# Side-chain swaps in a minibinder for a tea plant O-methyltransferase

The starting design is a 64-residue, three-helix minibinder set against an O-methyltransferase domain-containing protein from Camellia sinensis. All structures and outcomes here are computed predictions, untested at the bench.

Target sequence: MGSDSRMMSLVVRDCGALFGGLNSLVDVGGGTGINARIISEAFPGIKCTVFDLPHVVENLPEEKNLNYVGGNMFKSFPSADAIFFKCVLHNWSDENCVKILKRCREAIPSKEDGGKVIIIDMVVDGDRDEHDITETKLVFDILMMVLVTGRERSEKEWEKIFLEAGFSHYKITPIFGLRSLIEIYP

Starting design: PSLAARALDVIAQKVGGTEDGVRDVAYGMVEDYRAMQEAYEDFDPDEFQELLDRADALIDEYFS

The two are predicted to dock like this:
């Protein structure tokens, strides 16, 4: 399998507390469900929904803890305890990220009732540490981020997005390379 | 060097080092973004033009 699913397997294994207490999760841009399946198999108590454009998920078969919903993330999300974005938000401007996250806020419970958004994406620390960027996916993710936003997204840039979207708290945990695990709470 | 320049180094290596080859990759990425915006009914032609201009500026600077 590709490096993308290997990273997801490591996150599930090493950061499993992240999924503790969740009964449901929406995997945004999850395609044919590779990452959602990794989550649902590791945590059978979580009902995973892959949320993508209608044409992407049409005719995909449901599984025990895995279903598919077509829709538009700028309009609404299926309700769930958590909404999960893996390598999605770097493709979108700050304004569009704020729009997307506002719809997430509407679809999850309060922080006190366990609601959160989980993001895996690049967080640049400004020192431009010596990171291995020869991986093809990372190279294109960096260029897309710079083309779409005009800059490298540091924690400061992410925080502005989260606060404007109405999320009060966040936690960033580096996982490897430029990519970090970001939890944000309403 | 910037993360963008380092990423462009890798792209240049893959396309044989030509400015036209690297620029074509950047244009393709901007077109992919346009298609993504259209799929989500969020297309803005002024934003699209800004991205094209930014791609040109990025490539021009890289090869300057």
């Amino acid at each position: 399998m590709g490096s993308d699913s290997r990273m997801m397997s490591l996150v599930v294994r090493d950061c499993g507390a992240l999924f503790g207490g969740l009964n449901s999760l929406v995997d945004v841009g999850g395609g044919t469900g590779i990452n959602a399946r990794i989550i649902s198999e590791a945590f059978p108590g979580i009902k995973c929904t892959v949320f993508d454009l209608p044409h992407v998920v049409e005719n995909l078969p449901e599984e025990k803890n895995l279903n598919y919903v077509g829709g538009n993330m700028f309009k609404s999300f299926p309700s769930a305890d958590a909404i999960f974005f893996k390598c999605v938000l770097h493709n979108w401007s700050d304004e569009n990220c704020v729009k997307i996250l506002k719809r997430c806020r509407e679809a999850i419970p309060s922080k006190e009732d366990g609601g959160k958004v989980i993001i895996i994406d690049m967080v640049v620390d400004g020192d431009r540490d010596e990171h291995d960027i020869t991986e093809t996916k990372l190279v294109f993710d960096i260029l897309m981020m710079v083309l779409v936003t005009g800059r490298e997204r540091s924690e400061k840039e992410w925080e502005k997005i989260f606060l404007e979207a109405g999320f009060s708290h966040y936690k960033i945990t580096p996982i490897f390379g430029l990519r970090s695990l970001i939890e944000i709470y309403p | 060097p910037s993360l963008a320049a380092r990423a462009l180094d890798v792209i240049a290596q893959k396309v044989g080092g030509t400015e036209d080859g690297v620029r074509d990759v950047a244009y393709g990425m901007v077109e992919d973004y346009r298609a993504m915006q259209e799929a989500y009914e969020d297309f803005d032609p002024d934003e699209f033009q800004e991205l094209l201009d930014r791609a040109d500026a990025l490539i021009d600077e890289y090869f300057s």

The binder's helices gather around a largely hydrophobic helical stretch of the target, from Val139 to Val148. Helix 1 contributes Ala7, Val10 and Ile11, helix 2 brings Met29 and Tyr33, and helix 3 adds Leu51 and Arg54. At a second patch, binder Tyr40 nestles among target Leu53, Asn72, Met73, Phe74 and Trp92.

Every swap is made in the binder, and each mutant is built on and compared with the running best.

## 1. Ile11→Val

Ile11, in helix 1, rests against target Val139 and Phe140. With valine, one carbon smaller, the mutant ranks higher and becomes the running best.

Val11 only grazes target Val139 and Leu143, so added contact does not explain the gain. Perhaps the smaller side chain lets its neighbours settle more comfortably.

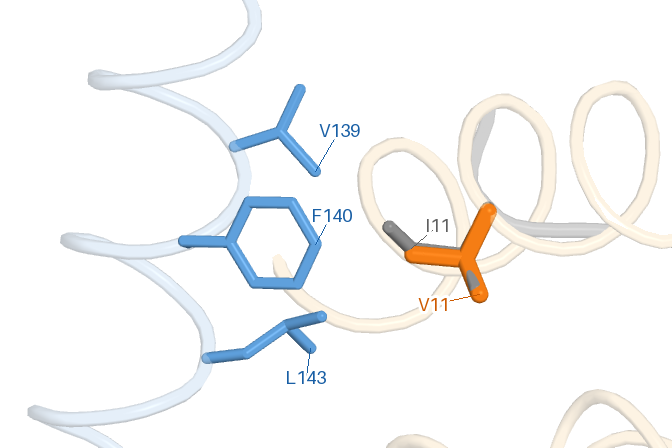
Ile11→Val beside target Val139, Phe140 and Leu143, with the old side chain gray, the new one orange and target residues blue. The close-ups each come from a single predicted structure, whose polar contacts are dashed; a bond that most other predictions lack is treated as absent in the text.

## 2. Leu3→Phe

Near the start of helix 1, Leu3 tucks among target Val124, Arg128, Ile133, Glu152 and Leu178. Phenylalanine sharply reduces predicted binding, and leucine stays.

The mutant cannot be placed reliably on the target. Both residues are hydrophobic, which suggests a problem of shape: a broad, rigid ring may not fit where leucine does.

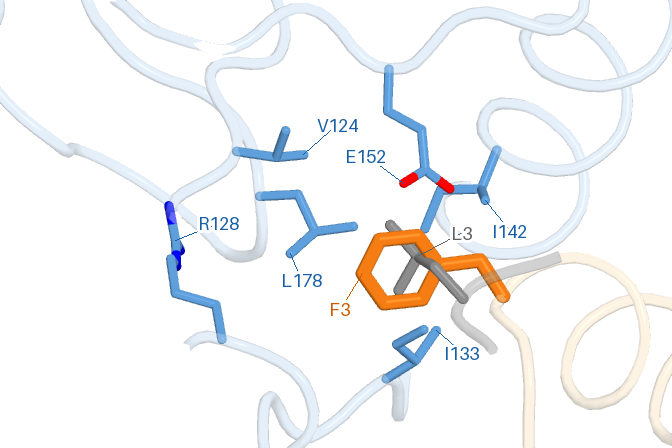
Leu3→Phe among target Val124, Arg128, Ile133, Ile142, Glu152 and Leu178.

## 3. Tyr33→Val

Tyr33 reaches from helix 2 to target Val148. The valine mutant ranks far lower and is set aside.

No dependable bound structure emerges. Valine probably falls short of the surface the ring covers, and its β-branched side chain is also less at home in a helix.

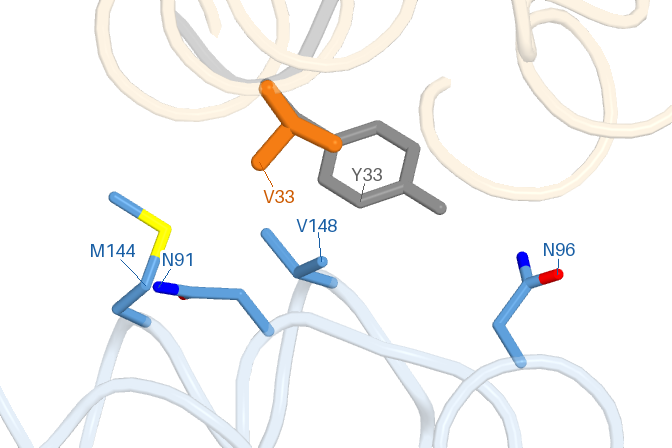
Tyr33→Val with target Asn91, Asn96, Met144 and Val148.

## 4. Arg6→Tyr

Arg6, in helix 1, hydrogen-bonds to the target backbone at Arg128 and His131, forms a salt bridge with Asp129 and leans on Ile133. With tyrosine here, the design underperforms badly in silico, so arginine is kept.

Tyr6 retains only the contact with target Ile133, while binder Tyr33 gains one with target Met144. The likely cost is the lost polar network, since a neutral ring cannot replace arginine's charge and multiple hydrogen-bond donors.

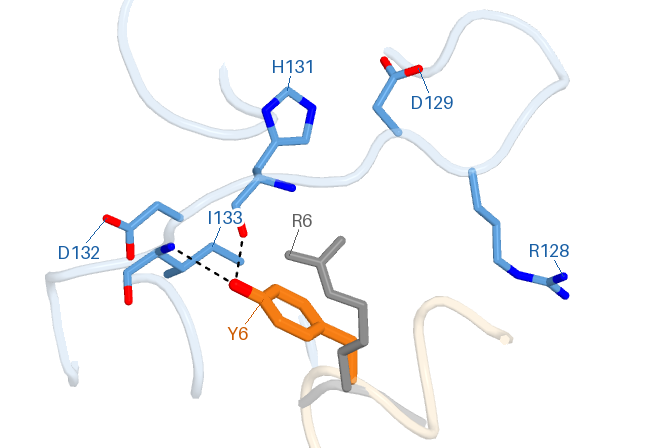
Arg6→Tyr near target Arg128, Asp129, His131, Asp132 and Ile133.

## 5. Ala39→Tyr

Ala39, late in helix 2, just brushes target Leu53. Predicted binding is greatly reduced with tyrosine, and the swap is dropped.

The mutant's placement is too uncertain to read contacts from. A large ring here could crowd the patch where the binder's neighbouring Tyr40 sits.

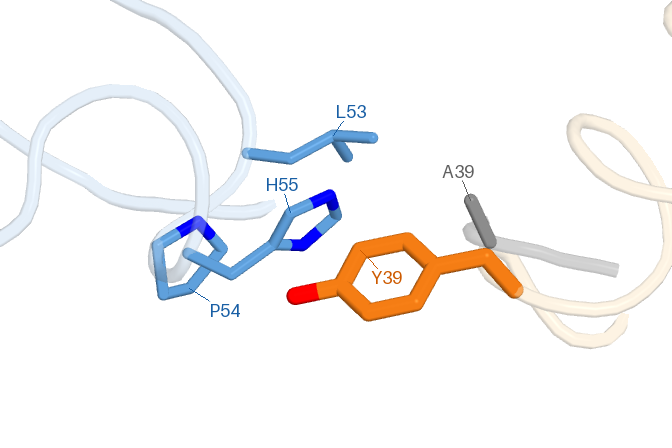
Ala39→Tyr beside target Leu53, Pro54 and His55.

## 6. Ala26→Val

Ala26, in helix 2, makes only glancing contact with target Leu147. The valine mutant outperforms the running best in silico and takes its place, carrying Val11 along.

Val26 now sits snugly against target Leu147, plausibly filling a small hydrophobic gap. Elsewhere, binder Tyr33 meets target Met144, binder Asp42 meets target Phe74, and binder Glu47 hydrogen-bonds to target Ser93. Some of the benefit may therefore come from better seating overall.

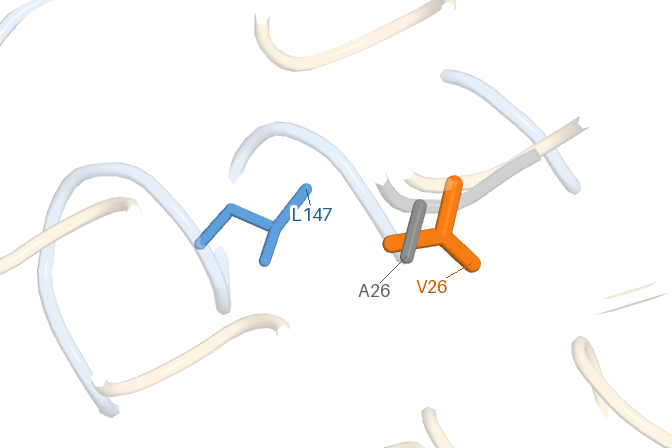
Ala26→Val next to target Leu147.

## 7. Met29→Arg

Met29 extends from helix 2 into a cluster of target Phe140, Leu143, Met144 and Leu147. Arginine sends the design far down the ranking, and methionine remains.

The prediction settles on no trustworthy complex. Arginine is long and flexible too, but burying its charge among oily side chains is probably too costly.

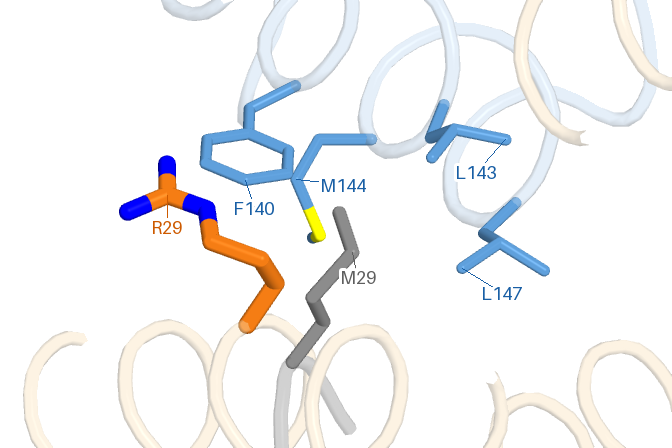
Met29→Arg amid target Phe140, Leu143, Met144 and Leu147.

## 8. Leu51→Ile

In helix 3, Leu51 lies against target Leu147 and Val148. Its isomer isoleucine leaves predicted binding essentially unchanged, and the running best stands.

Ile51 touches the same residues, although the hydrogen bond from binder Glu47 to target Ser93 disappears. The site seems to accept either branching pattern, and that bond may count for little.

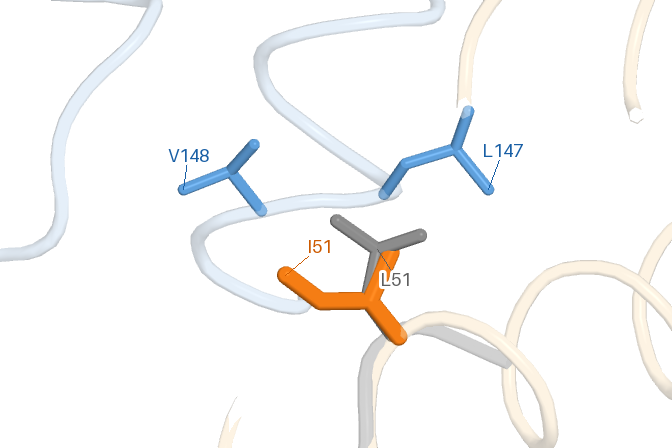
Leu51→Ile with target Leu147 and Val148.

## 9. Lys14→Met

Lys14, in helix 1, skims target Thr136. The methionine mutant ranks about level and is not carried forward.

Met14 makes fuller contact with target Thr136 and also reaches Phe140. That extra packing brings no clear advantage, and the contacts alone do not say why.

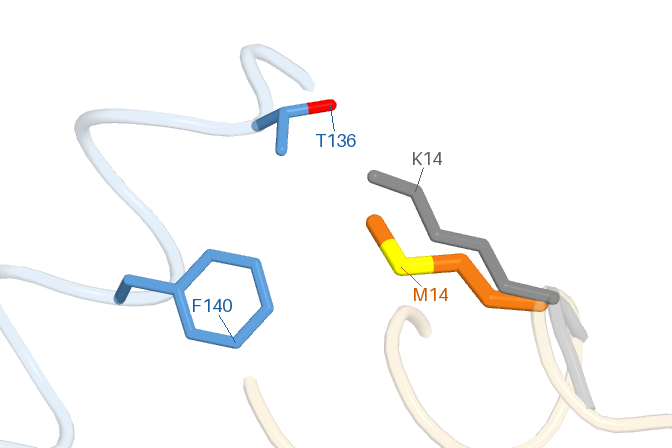
Lys14→Met near target Thr136 and Phe140.

## 10. Ala5→Phe

Ala5 sits in helix 1 without any consistent target contact. Swapping in phenylalanine cuts predicted binding steeply, so alanine stays.

There is no reliable bound arrangement, and no direct contact whose loss would explain it. The bulky ring might disturb the binder's own fold, or helix 1 may depend on alanine's strong helical preference.

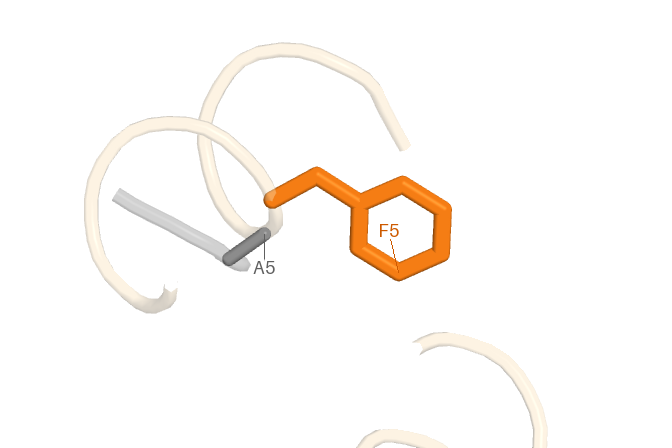
Ala5→Phe, with no target residue close enough to draw.

## 11. Val10→Leu

Val10, in helix 1, presses on target Val139. Leucine adds a single carbon, yet the mutant ranks far lower and is discarded.

How it would sit on the target is unclear. Leucine branches farther from the backbone than valine and may push a closely fitted helix away.

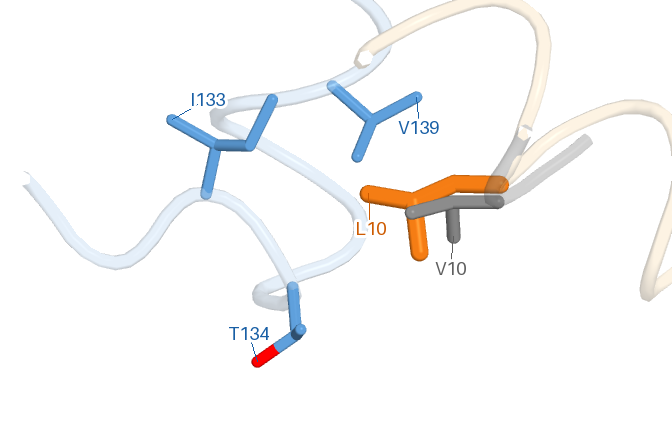
Val10→Leu laid onto the earlier design's pose, with target Ile133, Thr134 and Val139.

## 12. Asp42→Phe

Asp42, in the loop after helix 2, touches target Phe74 and hydrogen-bonds to Asn96. With phenylalanine, predicted binding is about the same, and the running best keeps aspartate.

Phe42 lies against target Phe74, Trp92 and Asn96. Aromatic packing appears to compensate for the lost hydrogen bond, letting very different side chains serve similarly well.

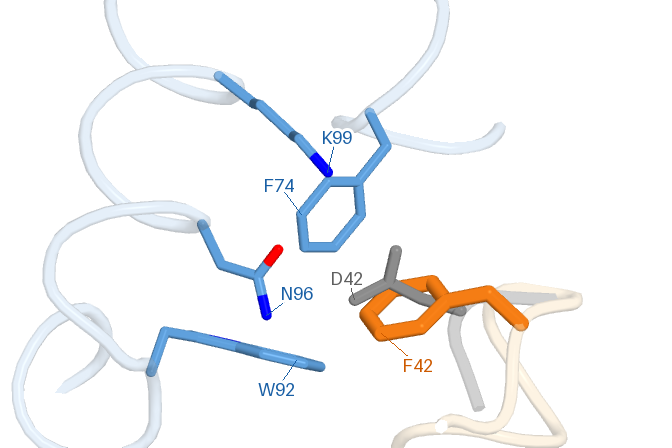
Asp42→Phe beside target Phe74, Trp92, Asn96 and Lys99.

## 13. Ala55→Pro

Ala55, within helix 3, lightly touches target Leu147. The proline mutant underperforms by a wide margin in silico and is left behind.

Pro55 keeps that faint contact, but the binder shifts. Its Val30 gains contact with target Val148, and its Tyr33 with target Asn91 and Thr149. Meanwhile, binder Leu3 loses its packing and backbone hydrogen bond with target Glu152, and binder Ala4 leaves target Val146. Proline lacks the backbone NH that a helix needs, so a distorted helix 3 is a likely cause.

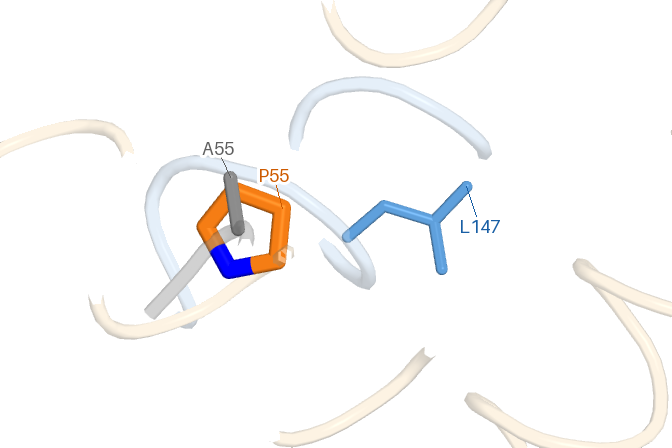
Ala55→Pro next to target Leu147.

## 14. Arg54→Ile

From helix 3, Arg54 hydrogen-bonds to the target backbone at Leu147 and Val148 while resting on Leu147 and Gly150. The isoleucine mutant ranks lower, so arginine is retained.

Ile54 keeps only the packing against target Leu147. Arginine probably suits this spot because the target helix ends here, exposing carbonyls that a hydrocarbon side chain cannot satisfy.

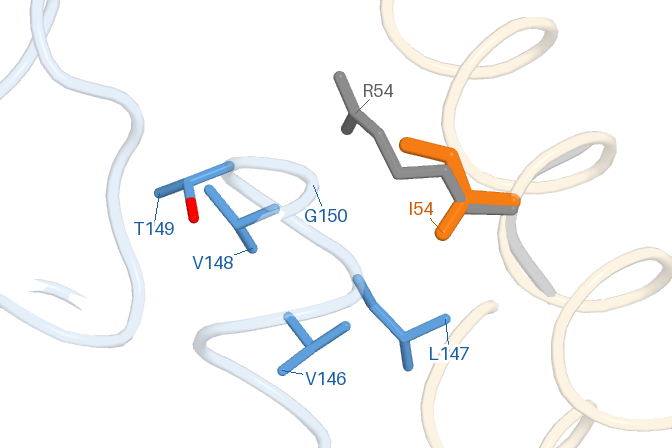
Arg54→Ile with target Val146, Leu147, Val148, Thr149 and Gly150.

## 15. Asp46→Ala

Asp46, early in helix 3, has no lasting contact with the target. Predicted binding is effectively unchanged with alanine, and the swap is not adopted.

Ala46 does not engage the target either, which fits a position with little role at the interface.

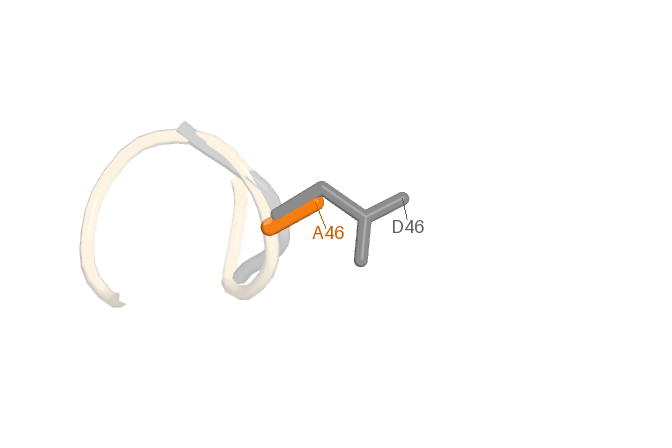
Asp46→Ala, with no target residue near enough to show.

## The best design and what the target wants

The best design combines Ile11→Val and Ala26→Val. It ranks far higher than the start, and its interface is predicted with confidence.

Best design: PSLAARALDVVAQKVGGTEDGVRDVVYGMVEDYRAMQEAYEDFDPDEFQELLDRADALIDEYFS

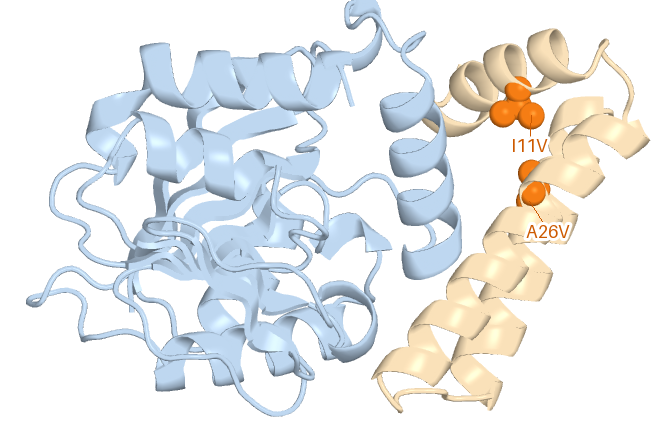
The whole final complex, with the target pale blue, the binder pale orange and the side chains changed by Ile11→Val and Ala26→Val as orange spheres.

The predictions favor a closely fitted hydrophobic face against target Val139 to Val148. On the binder, that means flexible, uncharged Met29, the long aromatic reach of Tyr33, compact valines at 10, 11 and 26, and leucine or isoleucine at 51. Nearby, the site around target Val124 and Leu178 prefers leucine to phenylalanine at binder position 3.

Around that face, they favor arginines at binder positions 6 and 54 that hydrogen-bond to the target backbone. Binder Tyr40 occupies the patch near target Trp92, and binder Glu41 pairs with target Lys75, though no mutant tests either. Binder positions 14, 42 and 46 tolerate the alternatives tried.

The changes to avoid, by these predictions, are a positive charge at binder position 29, large rings in place of Ala5 or Ala39, a longer side chain at 10, proline within helix 3, and any trade of the two arginines' hydrogen bonds for packing alone.